# Nanobody edits against a DUF982 domain-containing protein

The binder covers a surface of helices and adjoining loops on a DUF982 domain-containing protein from the Rhizobium/Agrobacterium group. This surface mixes aromatic and acidic side chains with exposed backbone groups. The binder is a 116-residue nanobody (VHH), numbered sequentially along the chain rather than by an antibody scheme. All structures and outcomes are computed, and none has been checked by experiment.

Target sequence: MSGGQKMISSSAREDIVQWRVPVAIRIGYGPIELVQGPAEACRYLADRWPFVGGTYHDLAESRCRAAMYRRASVEEARNIFISAAQEACLLD

Starting nanobody: QVQLVESGGGLVRTGGSLRLSCAASGSLSDNYVVKWYRQAPGLQREWIATINYQNAKRYASSVEGRFTGSRENEETVYLYLNNLEPEDTAVYYCEVILLLNQESYWGQGTQVTVSS

Modelled complex:
């Protein structure tokens, strides 16, 4: 039996999906935060989203998750995330 | 397809109150937001309030505590302006953003003038 081997993969950084233009949001009285892509968007939608029960919240989570794995359009996911942010009153 | 009419502006004294309305012709989709802006002569348009279809709200710090937005029926969103000051003098505009496609519609504006 061969033992395991350490792998250092630089290609993991090239697989991170980002938007060409970040989405700027403001949560509560906090600073403007730049959301760089679908993975980061999923984190906000899951952990820091201030609006409960929004139709676009669930759609944005689904589309951004799919876009992280390149199973959906990256820019369509961005547009839906913008709709979720508008719904949650996070865009000035 | 959607036409917006702001109304309710006028002349009031410092400390006075007004109620602005943003009325849509026809039914809007279930999922939209209304944003209020104002523009004083020679200045850039300033965002002041957002109200969503479930009456969640956010305000610019310059008006928080004095202005209140409310969706009170399916056709009209109101902005209540209280404790008005001369620097609140501006043309007030509403914008409706449809969340499905992010299409944006604007009204013509309503003038608010606050005298000392």
């Amino acid at each position: 039996m061969s033992g395991g081997q350490k792998m250092i993969s630089s290609s993991a950084r090239e697989d991170i999906v980002q938007w060409r233009v970040p989405v700027a949001i403001r949560i509560g009285y906090g600073p403007i935060e730049l959301v760089q892509g679908p993975a980061e968007a999923c984190r906000y939608l899951a952990d820091r989203w201030p609006f409960v029960g929004g139709t676009y919240h669930d759609l944005a989570e689904s589309r951004c998750r799919a876009a992280m794995y390149r199973r959906a359009s990256v820019e369509e996911a961005r547009n839906i995330f913008i709709s979720a942010a508008q719904e949650a009153c996070l865009l000035d | 397809q959607v036409q917006l009419v702001e109304s309710g502006g006028g002349l009031v004294r410092t400390g006075g109150s007004l109620r602005l309305s943003c009325a849509a012709s026809g039914s809007l989709s279930d999922n939209y937001v209304v944003k209020w802006y104002r523009q004083a002569p020679g200045l850039q348009r300033e965002w002041i309030a957002t109200i969503n279809y479930q009456n969640a709200k956010r305000y610019a710090s310059s008006v928080e505590g004095r202005f209140t937005g409310s969706r009170e029926n399916e056709e009209t969103v109101y902005l209540y302006l209280n404790n008005l000051e001369p620097e609140d003098t501006a043309v007030y505009y509403c914008e409706v953003i449809l969340l499905l496609n992010q299409e944006s519609y604007w009204g013509q504006g309503t003038q608010v003038t606050v005298s000392s």

Each trial edits the current lead, meaning the best design so far, and is compared with it.

## CDR2 beside the target's Phe51, and the flank of CDR3

In trial 1, the predicted effect of A56L is stronger binding. Ala56 in CDR2 touches only the target's Phe51, whereas leucine also reaches Ala88 and Cys89, although binder Asn52 loses its own contact with Phe51. The longer hydrocarbon side chain probably covers a nonpolar patch that alanine leaves partly open. The edit is carried forward.

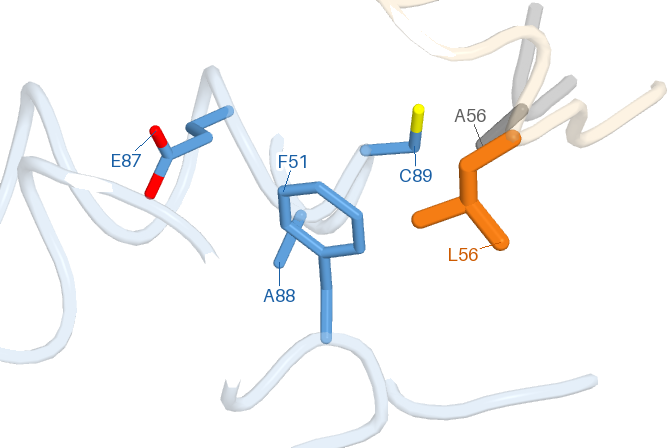
A56L beside target Phe51, Glu87, Ala88 and Cys89, with the old side chain in gray, the new one in orange and target residues in blue. Only one of the repeated predictions is pictured each time, with dashes for its possible hydrogen bonds; the text counts only contacts that most of the models share.

With E103P in trial 2, the current lead is predicted to remain the better binder. Neither residue at this CDR3 position makes a lasting target contact. Elsewhere, binder Asn52 gains contact with target Cys89, but binder Tyr53 leaves target Phe51, and the backbone hydrogen bond from binder Leu100 to target Tyr56 disappears. Proline restricts the backbone and may distort the loop.

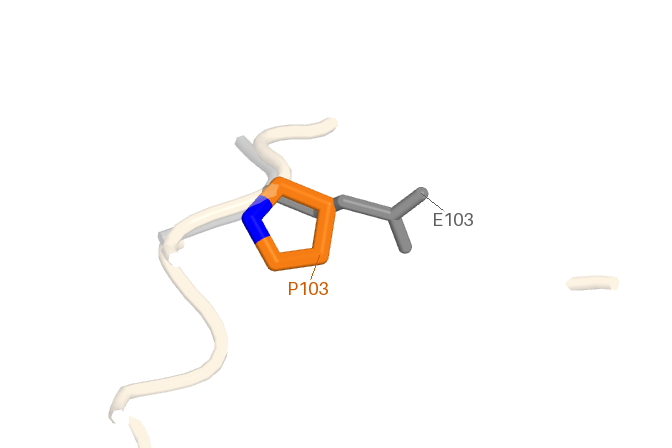
E103P, with no target residue near enough to be drawn.

## The target's loops around Asp92 and its helix at Tyr56

Trial 3 combines N31M, R58H, Y59Q and L99V, which according to the structural model greatly decrease binding. No reliable pose emerges. In the current lead, Asn31 and Tyr59 only graze the target, while Leu99 rests against its helices. Arg58 hydrogen-bonds to the backbone of target Cys89 and forms a salt bridge with Asp92. The shorter, mostly uncharged histidine may be unable to replace it, but the four edits cannot be separated.

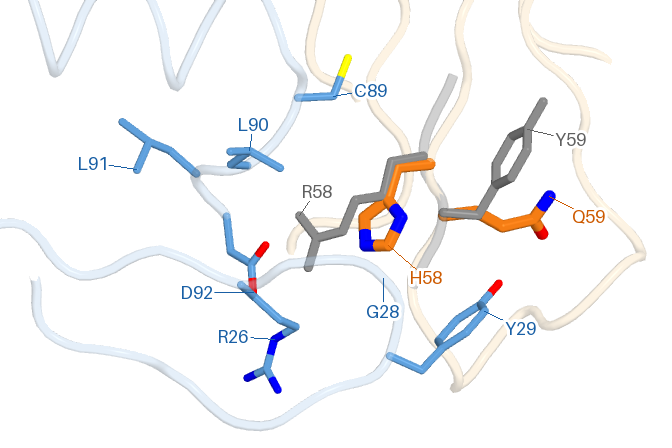
R58H and Y59Q laid onto the earlier pose, near target Arg26, Tyr29, Cys89 and Asp92.

By the model's reckoning, the L100T variant of trial 4 is a weaker binder than the current lead. This CDR3 position hydrogen-bonds to target Tyr56 through its backbone, and threonine keeps that bond. The only contact lost is a distant one, between binder Tyr53 and target Phe51, so the local contacts do not explain the decline.

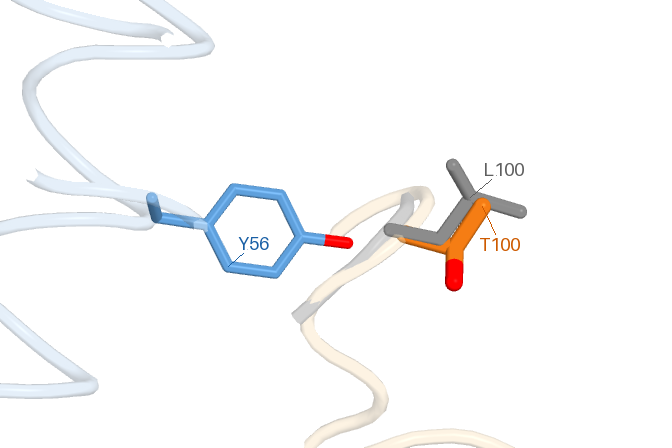
L100T beside target Tyr56.

In trial 5, V33T with R58Y is expected to make binding much weaker, and the complex cannot be placed with confidence. Val33 in CDR1 lies against target Gln86, and threonine adds polarity at a similar size. Tyrosine replaces the flexible, positive Arg58 with a rigid, neutral ring near target Cys89 and Asp92. Loss of that charge is again a plausible cause, though either edit could contribute.

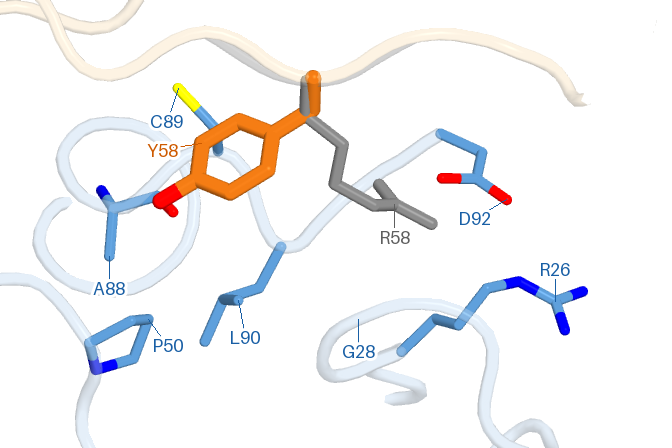
R58Y laid onto the earlier pose, near target Arg26, Gly28, Cys89 and Asp92.

If Y53H and Q54L are made together, as in trial 6, the current lead keeps a predicted advantage. Tyr53 in CDR2 lies against target Phe51 and Glu87 and hydrogen-bonds to the latter, while histidine keeps only the packing with Glu87. Leu54 touches Phe51 as Gln54 does, and binder Arg58 gains a bond to the backbone of target Gly28. The shorter reach of histidine may account for the loss, although it is not tested alone.

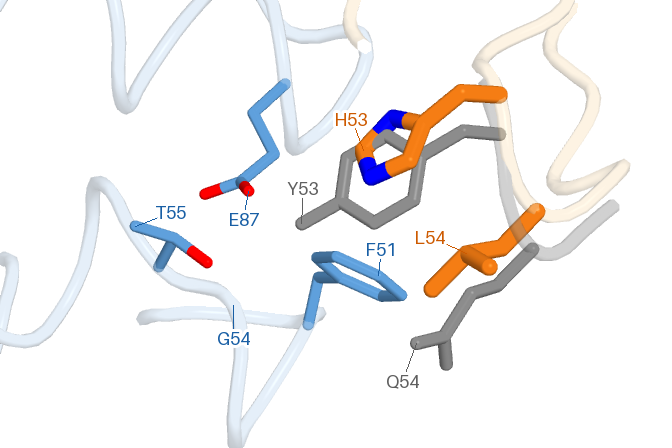
Y53H and Q54L near target Phe51, Gly54, Thr55 and Glu87.

## CDR3 along the target helix bearing Ser83

According to the structural model, Q102Y in trial 7 sharply decreases binding, leaving no dependable pose. Gln102 sits against target Ile82 and hydrogen-bonds to Ser83 and the backbone of Asn79. Tyrosine is probably too long to place its polar group on those partners without pushing CDR3 away from the helix.

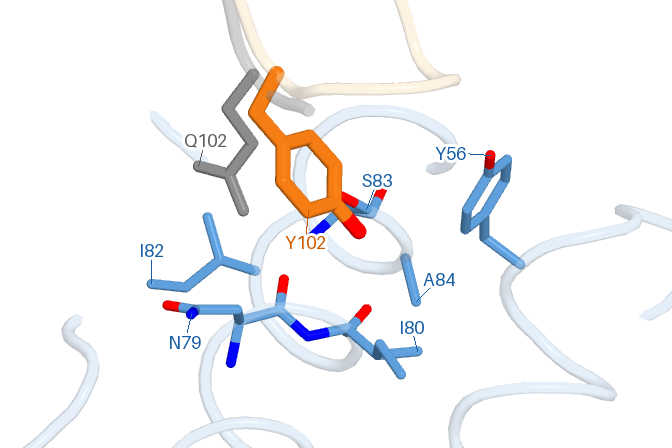
Q102Y laid onto the earlier pose, near target Asn79, Ile82 and Ser83.

The L99F variant of trial 8 is computed to be a far weaker binder than the current lead, and its placement is uncertain. Leu99 nestles among target Tyr56, Gln86 and Glu87, with its backbone bonded to Ser83. Phenylalanine is also hydrophobic, so the likelier problem is shape: a broad, flat ring may not fit between the helices.

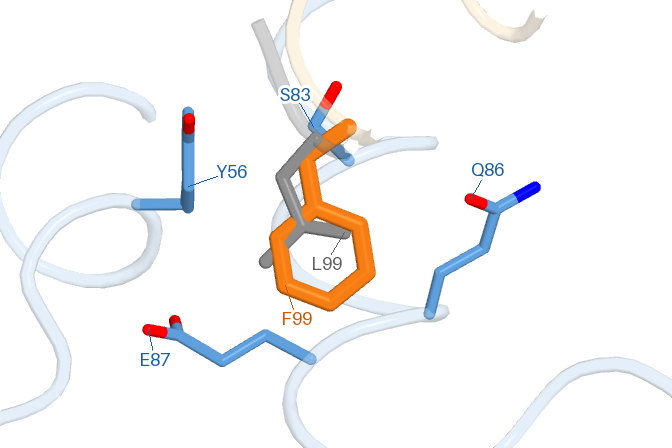
L99F among target Tyr56, Ser83, Gln86 and Glu87.

## CDR1, CDR2 and the target's exposed backbone

In trial 9, the expected effect of N31L with R58K is that binding gets stronger. Asn31 in CDR1 only brushes target Thr55, whereas leucine settles against it. Lys58 keeps arginine's contacts with target Cys89 and Asp92, adds hydrogen bonds to the backbone of Arg26 and Gly28, and no longer shows the close like-charge approach to Arg26. Binder Tyr53 trades its contact with target Phe51 for a bond to the Thr55 backbone. Lysine's compact charged tip appears well suited to a cluster of carbonyls, but neither edit can take sole credit. Both are carried forward.

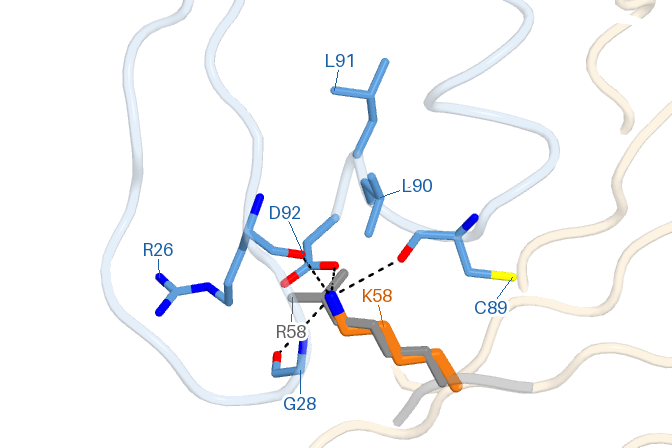
R58K near target Arg26, Gly28, Cys89 and Asp92.

With N52D and L56Y in trial 10, the current lead is predicted to be by far the better binder. The variant has no trustworthy pose. Asn52 hydrogen-bonds to the backbone of target Glu87, probably as a donor, a role that charged aspartate cannot fill. Tyrosine also brings extra bulk to the target patch of Phe51, Ala88 and Cys89 that Leu56 covers. Either change could be responsible.

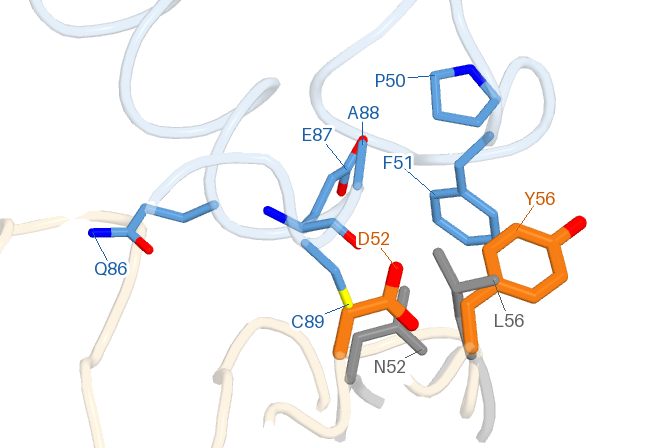
L56Y and N52D laid onto the earlier pose, near target Phe51, Glu87, Ala88 and Cys89.

According to the structural model, K58Q with L99K in trial 11 greatly decreases binding, and no pose is convincing. Glutamine removes the positive charge that Lys58 presents to the target's backbone and Asp92. Lysine at 99 puts a charge where leucine lies against target Tyr56, Ser83 and Glu87. Both changes plausibly mismatch their surroundings, and their effects are not separated.

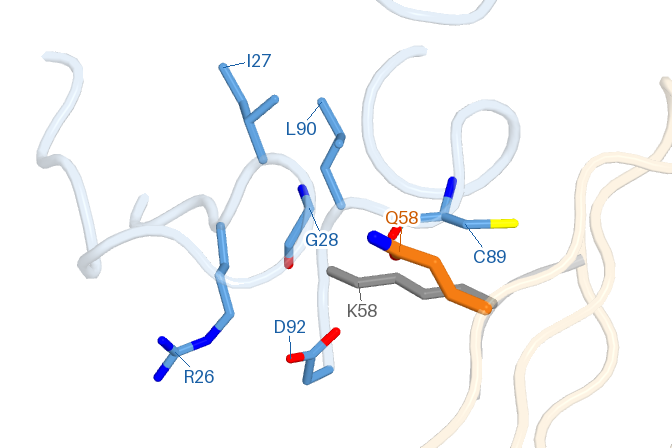
K58Q laid onto the earlier pose, near target Arg26, Gly28, Cys89 and Asp92.

## The contacts around target Gln86, Glu87 and Cys89

By the model's reckoning, the L99V variant of trial 12 binds about as well as the current lead, which stays in place. Valine keeps leucine's packing with target Tyr56, Ser83 and Glu87 and its backbone bond to Ser83. Elsewhere, binder Asn52 and Tyr53 gain contacts, while Lys35 loses its bond to target Gln86, and Trp47 and Lys58 lose their contacts with target Asp92. The site evidently tolerates a smaller aliphatic residue, which suggests that the other edits drive the result of trial 3.

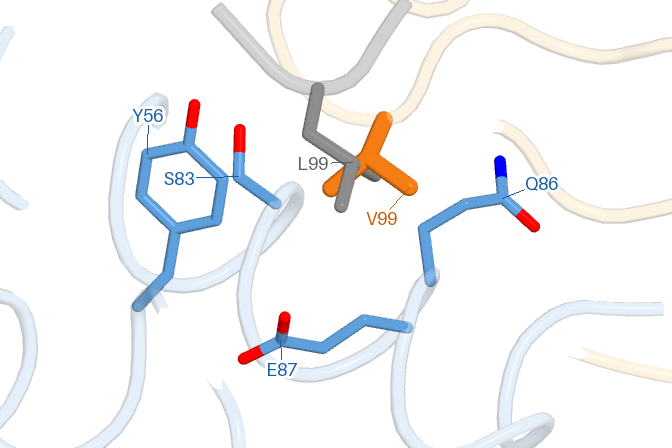
L99V among target Tyr56, Ser83, Gln86 and Glu87.

In trial 13, the predicted effect of I97Q is weaker binding. Ile97 in CDR3 scarcely reaches target Gln86, whereas glutamine both touches it and hydrogen-bonds to it. Binder Tyr53 regains target Phe51, and binder Leu99 loses its packing with target Ser83. These contacts do not clearly explain the outcome, and they show that an added hydrogen bond need not improve a design.

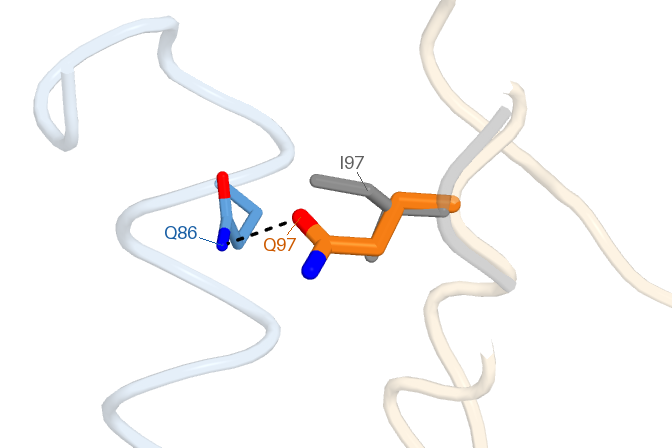
I97Q beside target Gln86.

If N52L and Y53H are made together, as in trial 14, the current lead is expected to outperform the variant by a wide margin. The nanobody adopts a different pose, in which neither new residue holds a target contact. The bonds from Asn52 to the backbone of target Glu87, and from Tyr53 to Glu87 and the Thr55 backbone, are gone. His53 leaves the pose intact in trial 6, which hints that replacing the polar Asn52 is the more disruptive change.

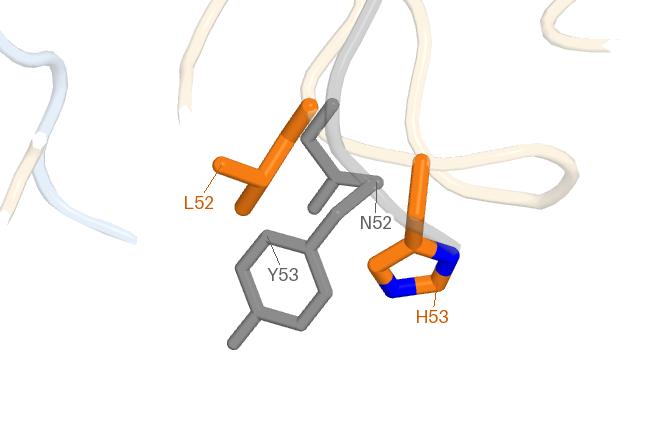
Y53H and N52L with the old binder laid onto the new pose, and no target residue close enough to be drawn.

According to the structural model, K58T in trial 15 severely decreases binding, and no reliable pose remains. Threonine is neutral and probably too short to reach the backbone of target Arg26, Gly28 and Cys89 as lysine does. This edit isolates position 58 and supports the reading that it needs a long, positive side chain. The Asp92 salt bridge is unlikely to be the whole reason, since trial 12 loses it at no evident cost.

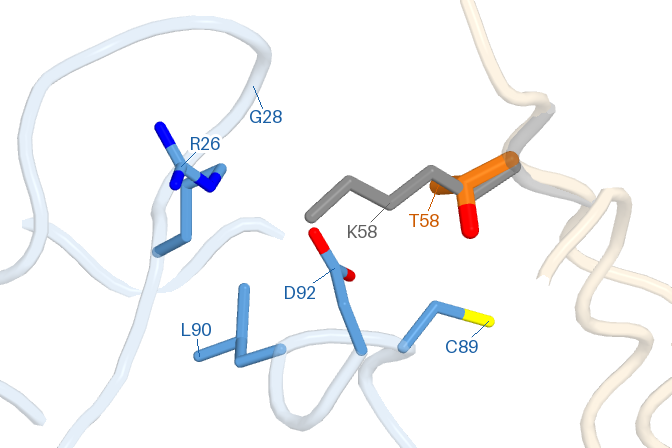
K58T laid onto the earlier pose, near target Arg26, Gly28, Cys89 and Asp92.

## The target's helix face and Phe51 patch

Trial 16 combines Y59V, I97Y, L100F and Q102H, and the variant is computed to be a stronger binder than the current lead. Tyr97 lies against target Gln86, which isoleucine only skims. His102 keeps glutamine's contacts with target Ile82 and Ser83, and adds packing on Asn79 and a bond to its backbone that Gln102 lacks in the current lead. Val59 and Phe100 preserve the backbone bonds to target Tyr29 and Tyr56, respectively. Binder Tyr53 regains target Phe51, and binder Ser61 meets target Tyr29 as binder Glu64 loses its hydrogen bond there. Fuller coverage of the helix may explain the gain, but no edit is isolated. All four are carried forward.

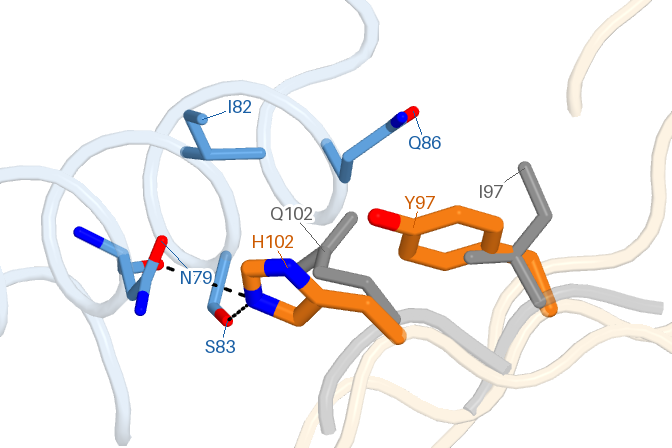
Q102H and I97Y along target Asn79, Ile82, Ser83 and Gln86.

In trial 17, the modelled effect of L56D with Y97V is much weaker binding. Asp56 keeps target Phe51 but gives up Ala88 and Cys89, and it brings a charge to a nonpolar patch. Val97 hardly reaches target Gln86. Binder Tyr53, Leu99 and Phe100 also lose contacts. Both edits undo packing gained in earlier trials, so both may contribute.

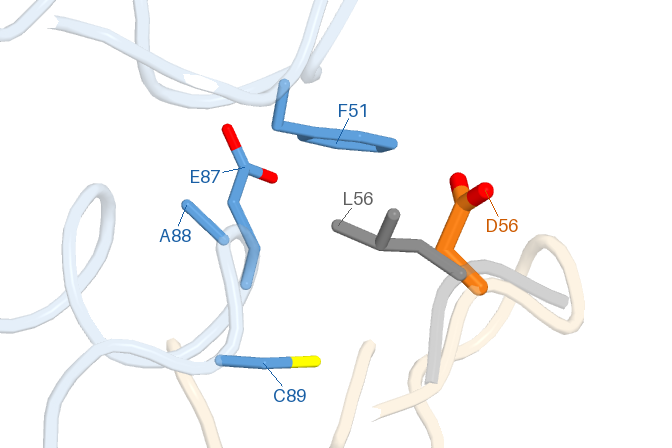
L56D near target Phe51, Glu87, Ala88 and Cys89.

With L56Y and L99V in trial 18, the current lead is predicted to remain the better binder. Tyr56 in the binder touches the same target residues as leucine, while Val99 loses target Gln86 and Glu87. Neighbouring contacts rearrange, with losses that include the bonds from binder Lys58 to target Gly28 and from binder Phe100 to target Tyr56. Since L99V is neutral in an earlier lead, tyrosine's bulk is a plausible cause, though valine may fit this lead less well. The pose survives, which points toward N52D as the larger problem in trial 10.

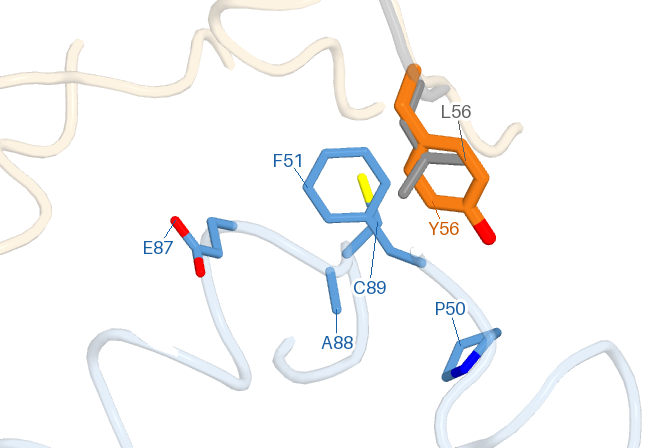
L56Y near target Pro50, Phe51, Ala88 and Cys89.

## What the predictions favor

The best design comes from trial 16 and carries N31L, A56L, R58K, Y59V, I97Y, L100F and Q102H. It is predicted to bind far better than the starting nanobody, with a confidently modelled interface.

Best design: QVQLVESGGGLVRTGGSLRLSCAASGSLSDLYVVKWYRQAPGLQREWIATINYQNLKKVASSVEGRFTGSRENEETVYLYLNNLEPEDTAVYYCEVYLLFNHESYWGQGTQVTVSS

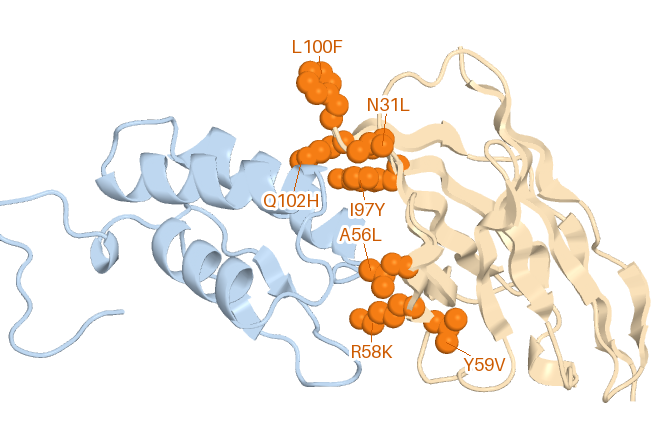
The whole complex, with the target in pale blue, the binder in pale orange and side chains that differ from the start as orange spheres.

In CDR2, the predictions favor leucine at 56 over the target's Phe51, Ala88 and Cys89, and a long, positive residue at 58. In the best design, Lys58 bonds to the backbone of target Arg26 and Gly28, without a steady salt bridge to Asp92. Asn52 and Tyr53 appear worth keeping for their hydrogen bonds to target Glu87, although they are only changed alongside other edits.

In CDR3, they favor leucine at 99 between the target's helices, with valine tolerated in one setting, and glutamine or histidine at 102 beside target Asn79 and Ser83. Leucine at 31, valine at 59, tyrosine at 97 and phenylalanine at 100 are supported only in combination.

The clearest things to avoid are a short, neutral residue at 58, phenylalanine at 99 and tyrosine at 102. Glutamine at 97, threonine at 100 and proline at 103 carry smaller predicted costs, and combined edits also argue against aspartate at 52 or 56 and lysine at 99.